Biochemist: The target is putative protein p31 from Acyrthosiphon pisum secondary endosymbiont phage 1: MEIKVIENIEQFYRFFTDKAKVGYAMENNGEYQLKNNQLYVGVYEGLMLVGFFSIEFIRNKLIEVHPVFEPGFRGQYALAATKRFSNWLINNIHFSTVITYVPEKTPWGKVICQLMKMRKVGVIDNALTAGHHQINMTLYQVTKEELVNGWKQRR

The starting binder is a nanobody: QLQLVESGGGLVQAGGSMRLSCAASGTIYSYYMGWHRQAPGKQRELVAKISFGNADYDDSVKGRFTISRDNTKNTVYLQMNSLKVEDTAVYYCAAELIGDPPELYWGQGTQVTVSS

The two are predicted to dock like this:
Amino acid sequence: MEIKVIENIEQFYRFFTDKAKVGYAMENNGEYQLKNNQLYVGVYEGLMLVGFFSIEFIRNKLIEVHPVFEPGFRGQYALAATKRFSNWLINNIHFSTVITYVPEKTPWGKVICQLMKMRKVGVIDNALTAGHHQINMTLYQVTKEELVNGWKQRR
Amino acid sequence: QLQLVESGGGLVQAGGSMRLSCAASGTIYSYYMGWHRQAPGKQRELVAKISFGNADYDDSVKGRFTISRDNTKNTVYLQMNSLKVEDTAVYYCAAELIGDPPELYWGQGTQVTVSS
């Protein structure tokens, strides 16, 4: 497993076109669109891109992070990748607080947030439309200080 | 407090080439990087700006100048080709913290002089 910033738009575009059909229609059902305020950090098994983390800069010290993984890599693998990504994030990105939204029907995302000691802020009702269904999303947050110190409190 | 140090400036003949470098004291992933210049008696103006994959140029330098960044070396470059006397200026590296409100950090500048 290797963590690396995605600098090749073509490689990233192919991942979106191959994997967007598995995600939610509103967030993953479109053309690849690289935004000036987003950075993408890839997760590689050998030469194969198996997942990524998107980083959106919302404010000068507030970032929004989303993991996207191939279905076979969403369990223990995604957790291990998130731990490696967290260390990379602490050392490479200027931020005070990370937020993320987890769809209520995405159990692996919720488990990762809990294991990373992110705090549940609340539930956003009907935050995502997928086909004819409304989906609630749970908002999580963690500060940089909490992220750095989170493992020290395990027993 | 990101610190920026420019290098590579100097004297060059019109039609020549020069490459400027900007070394950052830390990682640059959180910043839009850019080059500005200030000619004698003029206001500082944007020359080129680069995000994660997109570069924007002032019309006066399009096709002649190329900005690039090496995030692993925390370094930004400005390749200047087909230099003109009017390109003579102090060139400043700039880092703009991404997000709102933006925060700008400046280098001390490097002199570029183009002689005819």
């Amino acid at each position: 497993m290797e963590i690396k910033v995605i600098e090749n738009i073509e490689q990233f575009y192919r991942f979106f076109t191959d994997k967007a059909k598995v995600g939610y229609a509103m967030e993953n059902n479109g053309e690849y669109q690289l935004k000036n305020n987003q950075l993408y950090v890839g997760v590689y098994e050998g030469l194969m891109l198996v997942g990524f983390f998107s980083i959106e800069f919302i404010r000068n010290k507030l970032i929004e992070v989303h993991p996207v993984f191939e279905p076979g890599f969403r369990g223990q693998y995604a957790l291990a990748a998130t731990k490696r990504f967290s260390n990379w994030l602490i050392n490479n990105i200027h931020f005070s607080t990370v937020i993320t939204y987890v769809p209520e029907k995405t159990p692996w995302g919720k488990v990762i947030c809990q294991l990373m000691k992110m705090r549940k802020v609340g539930v956003i009702d009907n935050a995502l439309t997928a086909g004819h269904h409304q989906i609630n999303m749970t908002l999580y947050q963690v500060t940089k200080e909490e992220l750095v110190n989170g493992w020290k409190q395990r027993r | 407090q990101l610190q920026l140090v420019e290098s590579g400036g100097g004297l060059v003949q019109a039609g020549g080439s020069m490459r400027l470098s900007c070394a950052a004291s830390g990682t640059i992933y959180s910043y839009y990087m850019g080059w500005h210049r200030q000619a004698p008696g003029k206001q500082r103006e944007l020359v080129a700006k680069i995000s994660f994959g997109n570069a924007d140029y002032d019309d006066s330098v399009k096709g002649r100048f190329t900005i690039s960044r090496d995030n692993t070396k925390n370094t930004v470059y400005l390749q200047m080709n087909s230099l003109k006397v009017e390109d003579t200026a102090v060139y400043y590296c700039a880092a703009e913290l991404i997000g709102d409100p933006p925060e700008l950090y400046w280098g001390q500048g490097t002199q570029v002089t183009v002689s005819s």

Where does it sit?

Structural biologist: On a site that includes the target's hydrophobic Leu39, Phe57 and Trp88, and its polar loops around Asn36, Asn60 and His94. Numbering is sequential along each chain, without an antibody scheme. All structures and binding outcomes here are computer predictions, not measurements.

Biochemist: In the binder's CDR3, Glu103 hydrogen-bonds to target Asn60. What does E103K do?

Structural biologist: The predicted effect is slightly positive, so this mutant becomes the reference, the design that further swaps build on and are compared with. Lys103 only grazes Asn60, and binder Asn54 loses its hydrogen bond to target Asn36, so the contacts don't explain the gain.

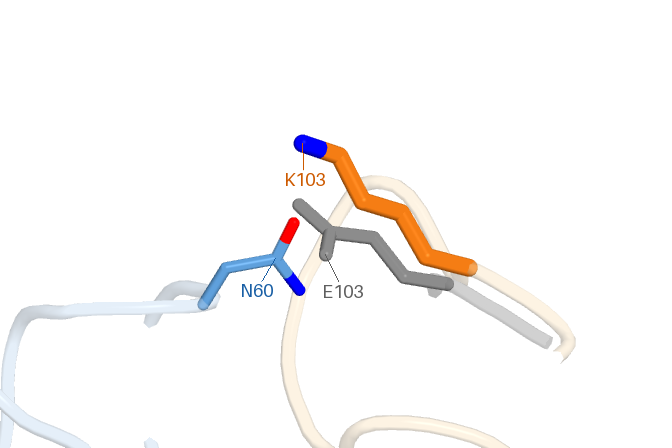
E103K beside target Asn60, with the old side chain gray, the new one orange and target residues blue. Each close-up shows one of several predicted models, with close polar atoms joined by dashes; the text counts only contacts that most of the models share.

Biochemist: Phe52 in CDR2 rests against target Asn37, Gln38, Leu39 and Phe57. What about F52T?

Structural biologist: It is predicted to be neutral, and the reference stays. Thr52 hydrogen-bonds to the Gln38 backbone and binder Ser51 to target Asn36, which may offset losing the ring and a CDR3 salt bridge.

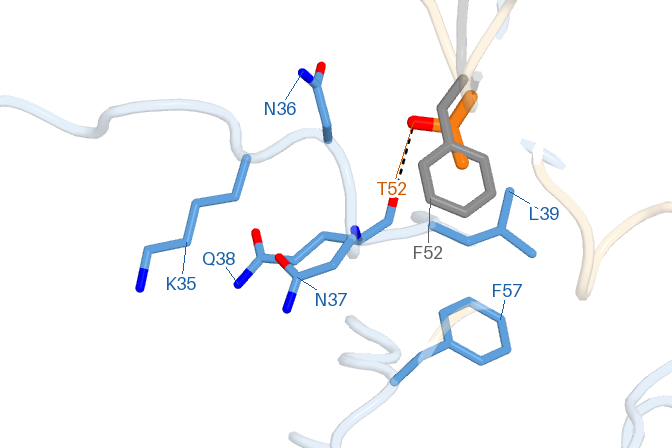
F52T with target Asn37, Gln38, Leu39 and Phe57.

Biochemist: Tyr29 in CDR1 lies against target Val5, Leu39, Trp88, Asn92 and Ile93. How does Y29K fare?

Structural biologist: It is computed to be highly unfavorable, and the binder has no reliable placement. A flexible, charged side chain probably suits this largely hydrophobic patch poorly.

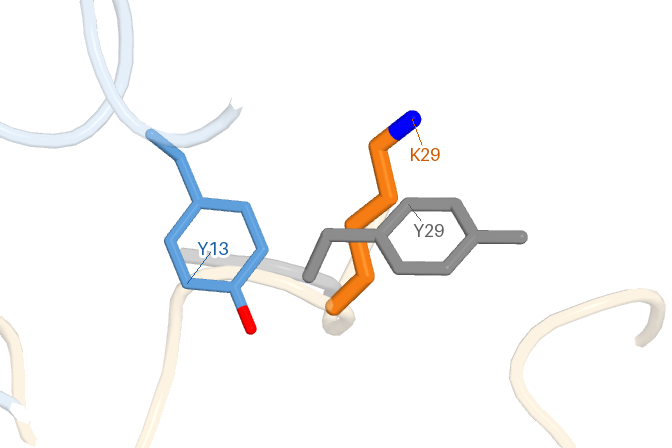
Y29K near target Tyr13, with the old binder laid onto the new pose.

Biochemist: And Y29F, at the same patch?

Structural biologist: That is predicted to weaken binding greatly, and the pose is again uncertain. Only the hydroxyl is removed, so it seems to matter, though the contacts don't show why.

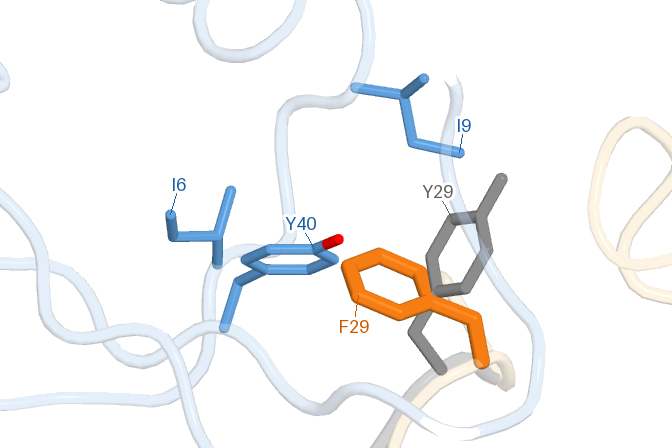
Y29F near target Ile6, Ile9 and Tyr40, with the old binder superposed on the new pose.

Biochemist: Leu97 in CDR3 touches target Asn60 and His94. What happens with L97Y?

Structural biologist: The predicted effect is strongly negative. No convincing complex emerges; perhaps the larger ring is hard to seat in this sequence context.

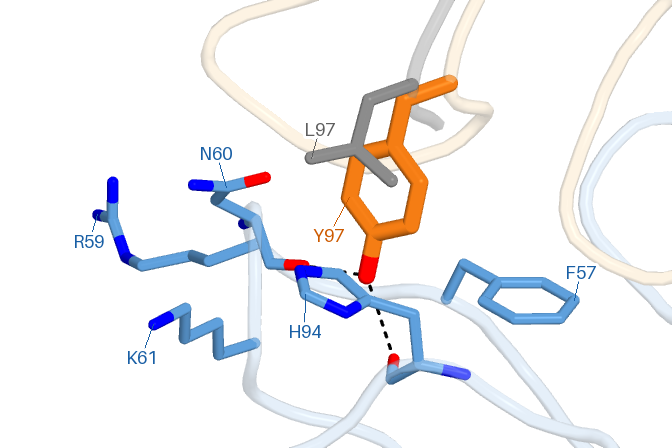
L97Y with target Phe57, Asn60, Lys61 and His94.

Biochemist: Binder Gly99 hydrogen-bonds through its backbone to target Asn60, while Asp100 meets target Arg59 with packing, a backbone hydrogen bond and a salt bridge. What of G99Q+D100W?

Structural biologist: The pair is predicted to be very harmful, leaving no dependable pose. Lost flexibility, lost charge or added bulk could each be responsible.

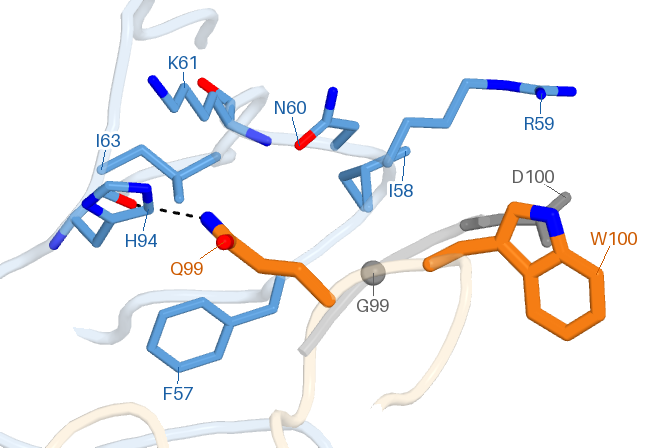
G99Q+D100W with target Phe57, Ile58, Arg59 and Asn60.

Biochemist: Gly53 in CDR2 has no consistent partner on the target. What does G53R do?

Structural biologist: It is predicted to strengthen binding and joins Lys103 in the reference. Arg53 lies against target Ile9 and Tyr40 and hydrogen-bonds to the backbones of Lys35 and Gln38, while binder Asn54 regains its bond to target Asn36. Arginine probably fits because its long stem can pack while its tip donates hydrogen bonds to carbonyls.

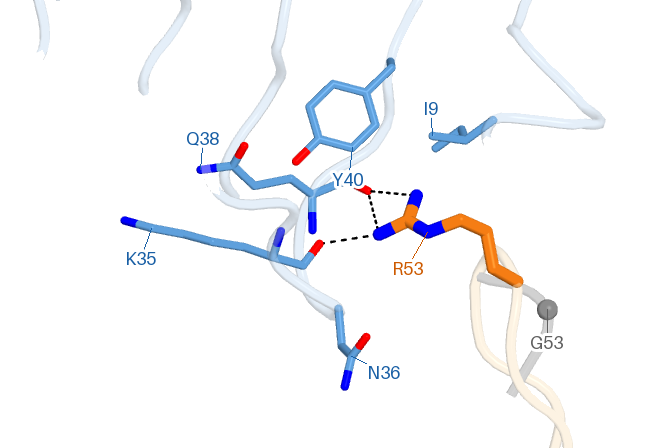
G53R with target Ile9, Lys35, Gln38 and Tyr40.

Biochemist: Binder Gly99 now just brushes target Phe57, Ile58, Arg59 and Asn60. How about G99Y?

Structural biologist: It is computed to be strongly unfavorable. Tyr99 packs along Phe57 to Arg59 and hydrogen-bonds to target Asn37 and the Phe57 backbone, but binder Asp100 loses its backbone pairing with Ile58. The loop may need glycine's small size or flexibility more than extra contacts.

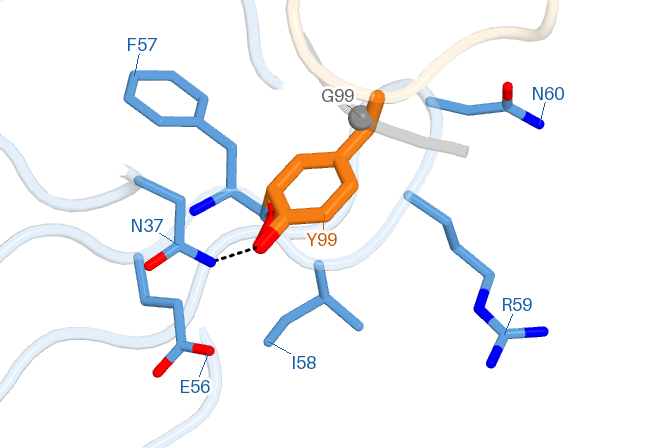
G99Y with target Asn37, Phe57, Ile58 and Arg59.

Biochemist: Binder Arg53 reaches target Ile9, Tyr40, Lys35 and Gln38. What comes of R53F?

Structural biologist: The swap is predicted to be harmless but no advance, so arginine stays. Phe53 contacts target Ile6, Glu7, Ile9, Leu34 and Tyr40, and this broader packing apparently makes up for the missing hydrogen bonds.

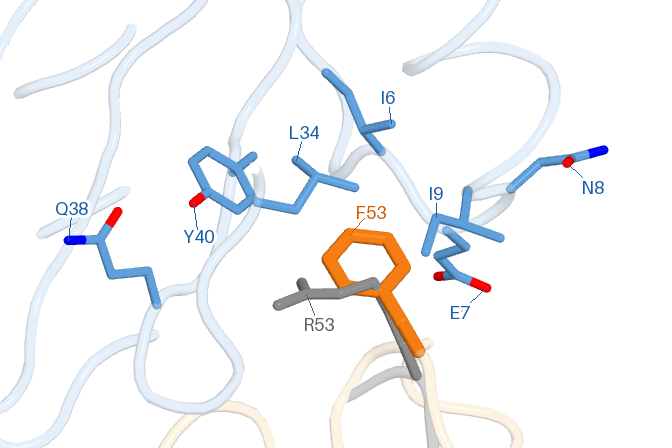
R53F with target Ile6, Glu7, Ile9, Leu34 and Tyr40.

Biochemist: Binder Tyr29 currently covers target Val5, Leu39, Trp88 and Asn92. And Y29V?

Structural biologist: A large weakening of binding is predicted. Val29 reaches only Leu39 and Trp88, and binder Thr27 and Ser30 lose their hydrogen bonds to the target backbone at Asn92 and His94. Tyrosine may help position the rest of CDR1.

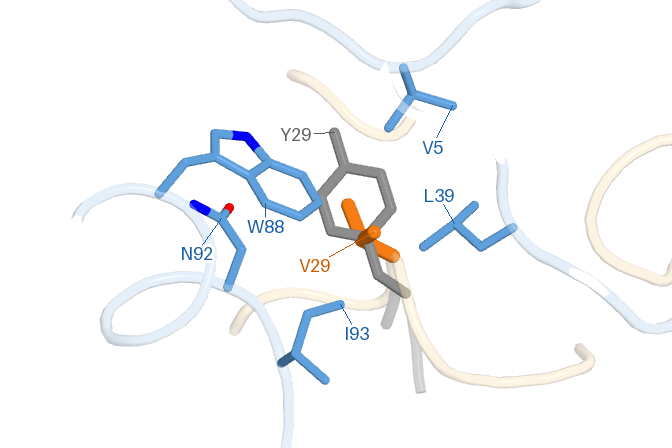
Y29V with target Val5, Leu39, Trp88 and Asn92.

Biochemist: Binder Phe52 still sits on target Asn37, Gln38, Leu39 and Phe57. What does F52S give?

Structural biologist: A negative predicted effect. Ser52 hardly reaches Gln38 and Leu39, and binder Arg53 loses its bonds to the target backbone and its contact with Tyr40. Serine may be too small to brace CDR2; the slightly bulkier threonine is tolerated, though in a reference without Arg53.

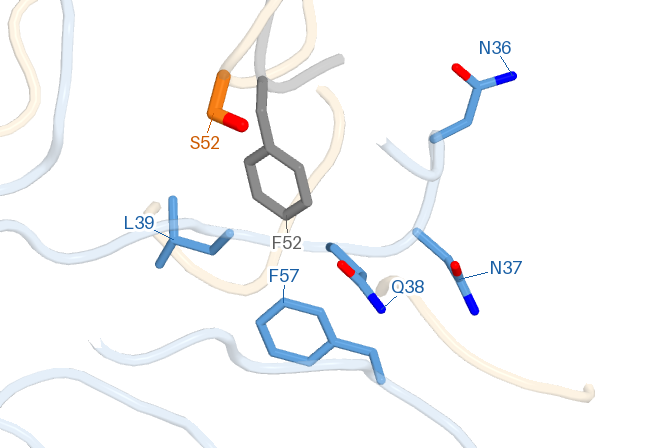
F52S with target Asn37, Gln38, Leu39 and Phe57.

Biochemist: Asn54 in CDR2 hydrogen-bonds to target Asn36. How does N54H compare?

Structural biologist: It is predicted to be neutral and isn't kept. His54 leans against Asn36 without the hydrogen bond, suggesting that this bond is dispensable.

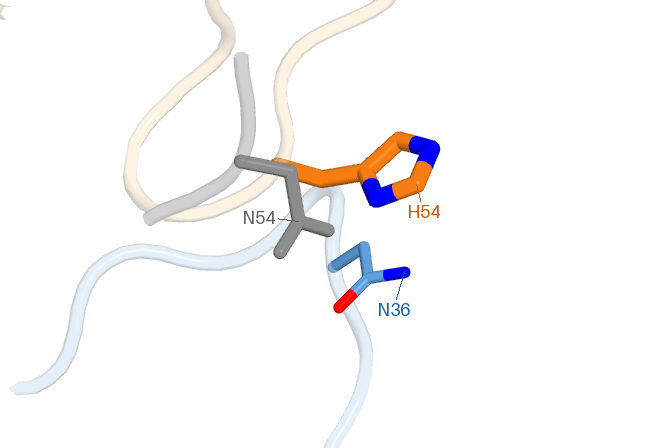
N54H beside target Asn36.

Biochemist: And N54L, facing that same target asparagine?

Structural biologist: The predicted effect is probably negative. Leu54 also rests against Asn36, so the contacts hardly separate it from histidine. A polar side chain may simply be a better neighbor for the amide.

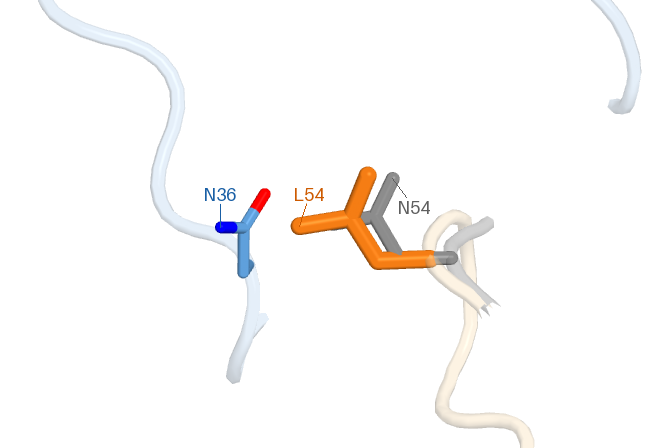
N54L beside target Asn36.

Biochemist: Binder Leu97 touches target Asn60 and His94, and binder Ile98 touches target Phe57. What about L97Y+I98P?

Structural biologist: Together they are predicted to be beneficial, and both enter the reference. Tyr97 packs against target Phe57, Asn60, Lys61 and His94 and hydrogen-bonds to the backbones of the latter two. Pro98 keeps the Phe57 contact, while binder Asp100 loses its salt bridge to target Arg59. Since L97Y alone is computed to be very unfavorable, proline may shape the loop to seat the ring. But that earlier mutant also lacks Arg53, so proline's role isn't isolated.

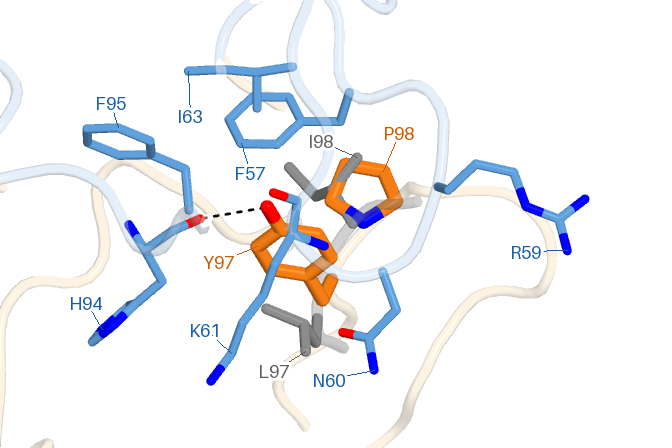
L97Y+I98P with target Phe57, Asn60, Lys61 and His94.

Biochemist: Binder Tyr29 now contacts target Val5, Trp88 and Asn92, and binder Asn54 still bonds to target Asn36. What does Y29F+N54L do?

Structural biologist: It is predicted to be highly deleterious. Phe29 still covers the patch and Leu54 makes a backbone hydrogen bond to Asn36, but binder Thr27 lets go of target Asn92. The single mutants suggest that Y29F bears more of the blame.

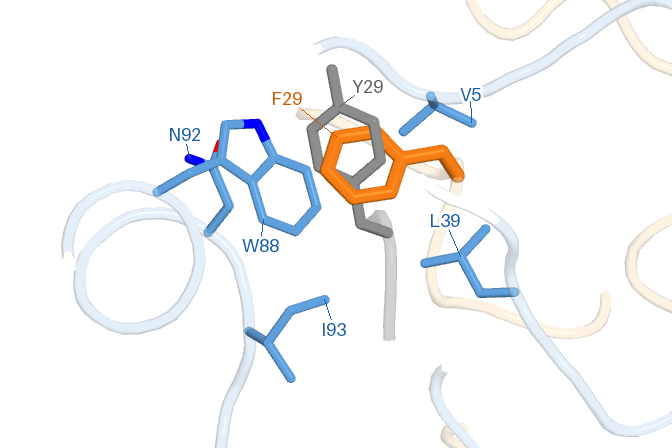
Y29F with target Val5, Leu39, Trp88 and Asn92.

Biochemist: Ser30 in CDR1 touches target Phe57 and hydrogen-bonds to the His94 backbone. How does S30E fare?

Structural biologist: It is computed to be unfavorable. Glu30 keeps those contacts and adds others with target Ile93 and His94, including a hydrogen bond, but binder Tyr97 loses its bond to the target's Lys61 backbone. The longer, charged side chain may disturb Tyr97, which shares this surface.

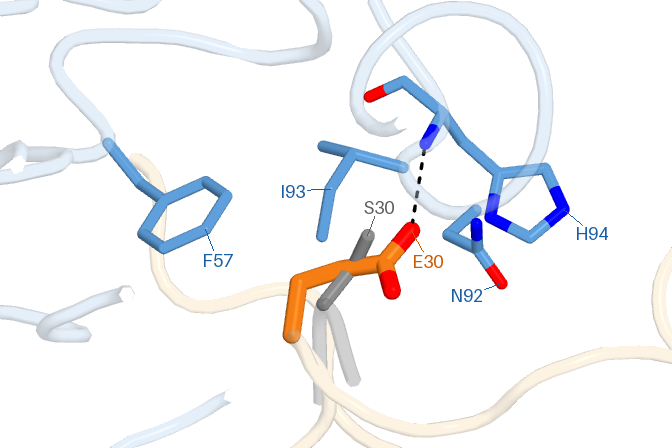
S30E with target Phe57, Ile93 and His94.

Biochemist: Binder Tyr97 spans target Phe57, Asn60, Lys61 and His94. What happens with Y97N?

Structural biologist: Binding is predicted to weaken sharply. Asn97 hydrogen-bonds only to Asn60, and binder Ser30 loses its bond to His94, although the salt bridge to target Arg59 returns. Asparagine probably lacks the reach and surface to fill this spot.

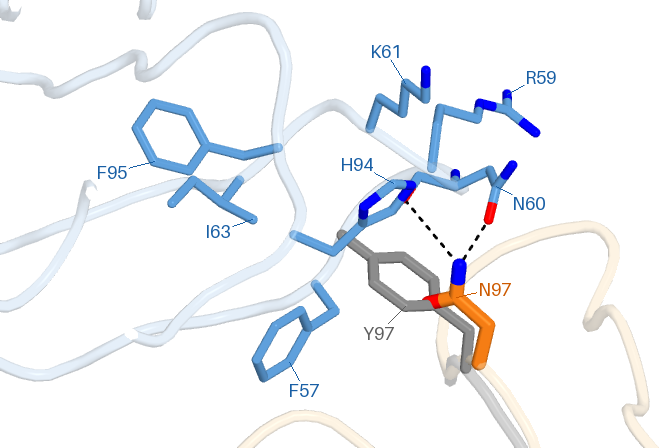
Y97N with target Phe57, Asn60, Lys61 and His94.

Biochemist: Binder Phe52 rests on target Asn37 to Leu39 and Phe57, while binder Gly99 skims target Phe57 to Arg59. And F52N+G99V?

Structural biologist: The predicted effect is strongly negative, and the binder cannot be placed with confidence. The swaps can't be separated, though the result fits the other mutants that replace Gly99.

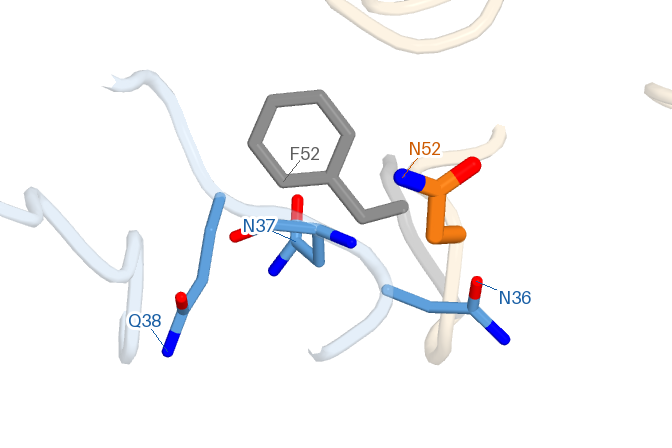
F52N near target Asn36, Asn37 and Gln38, with the old binder overlaid on the new pose.

Biochemist: Which design comes out best overall?

Structural biologist: The one carrying G53R+L97Y+I98P+E103K. It is predicted to bind far better than the starting nanobody, with moderate confidence in its interface.

Its sequence is: QLQLVESGGGLVQAGGSMRLSCAASGTIYSYYMGWHRQAPGKQRELVAKISFRNADYDDSVKGRFTISRDNTKNTVYLQMNSLKVEDTAVYYCAAEYPGDPPKLYWGQGTQVTVSS

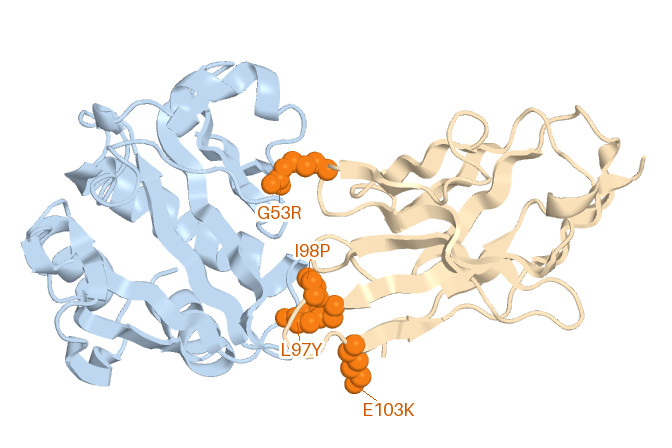
The whole final complex, with the target pale blue, the binder pale orange and the side chains that differ from the start as orange spheres.

Biochemist: So what does this target want from a binder?

Structural biologist: The predictions favor aromatic packing combined with hydrogen bonds to the target's backbone. Binder Tyr29 covers the patch around target Trp88, and binder Tyr97, in the company of Pro98 and Arg53, spans target Phe57 to His94. In CDR2, they favor a large side chain at 53, arginine or phenylalanine, reaching target Ile9 and Tyr40. Position 52 suits phenylalanine, with threonine tolerated in an earlier reference, and 54 probably prefers a polar residue. Lysine at 103 offers a slight predicted benefit.

They disfavor replacing binder Tyr29, even with phenylalanine, adding bulk at Gly99, or putting glutamate at 30, serine at 52 or asparagine at 97. Extra contacts seem to be a poor bargain when they unsettle the neighboring residues, and the same swap can be computed as harmful in one setting and part of a helpful change in another.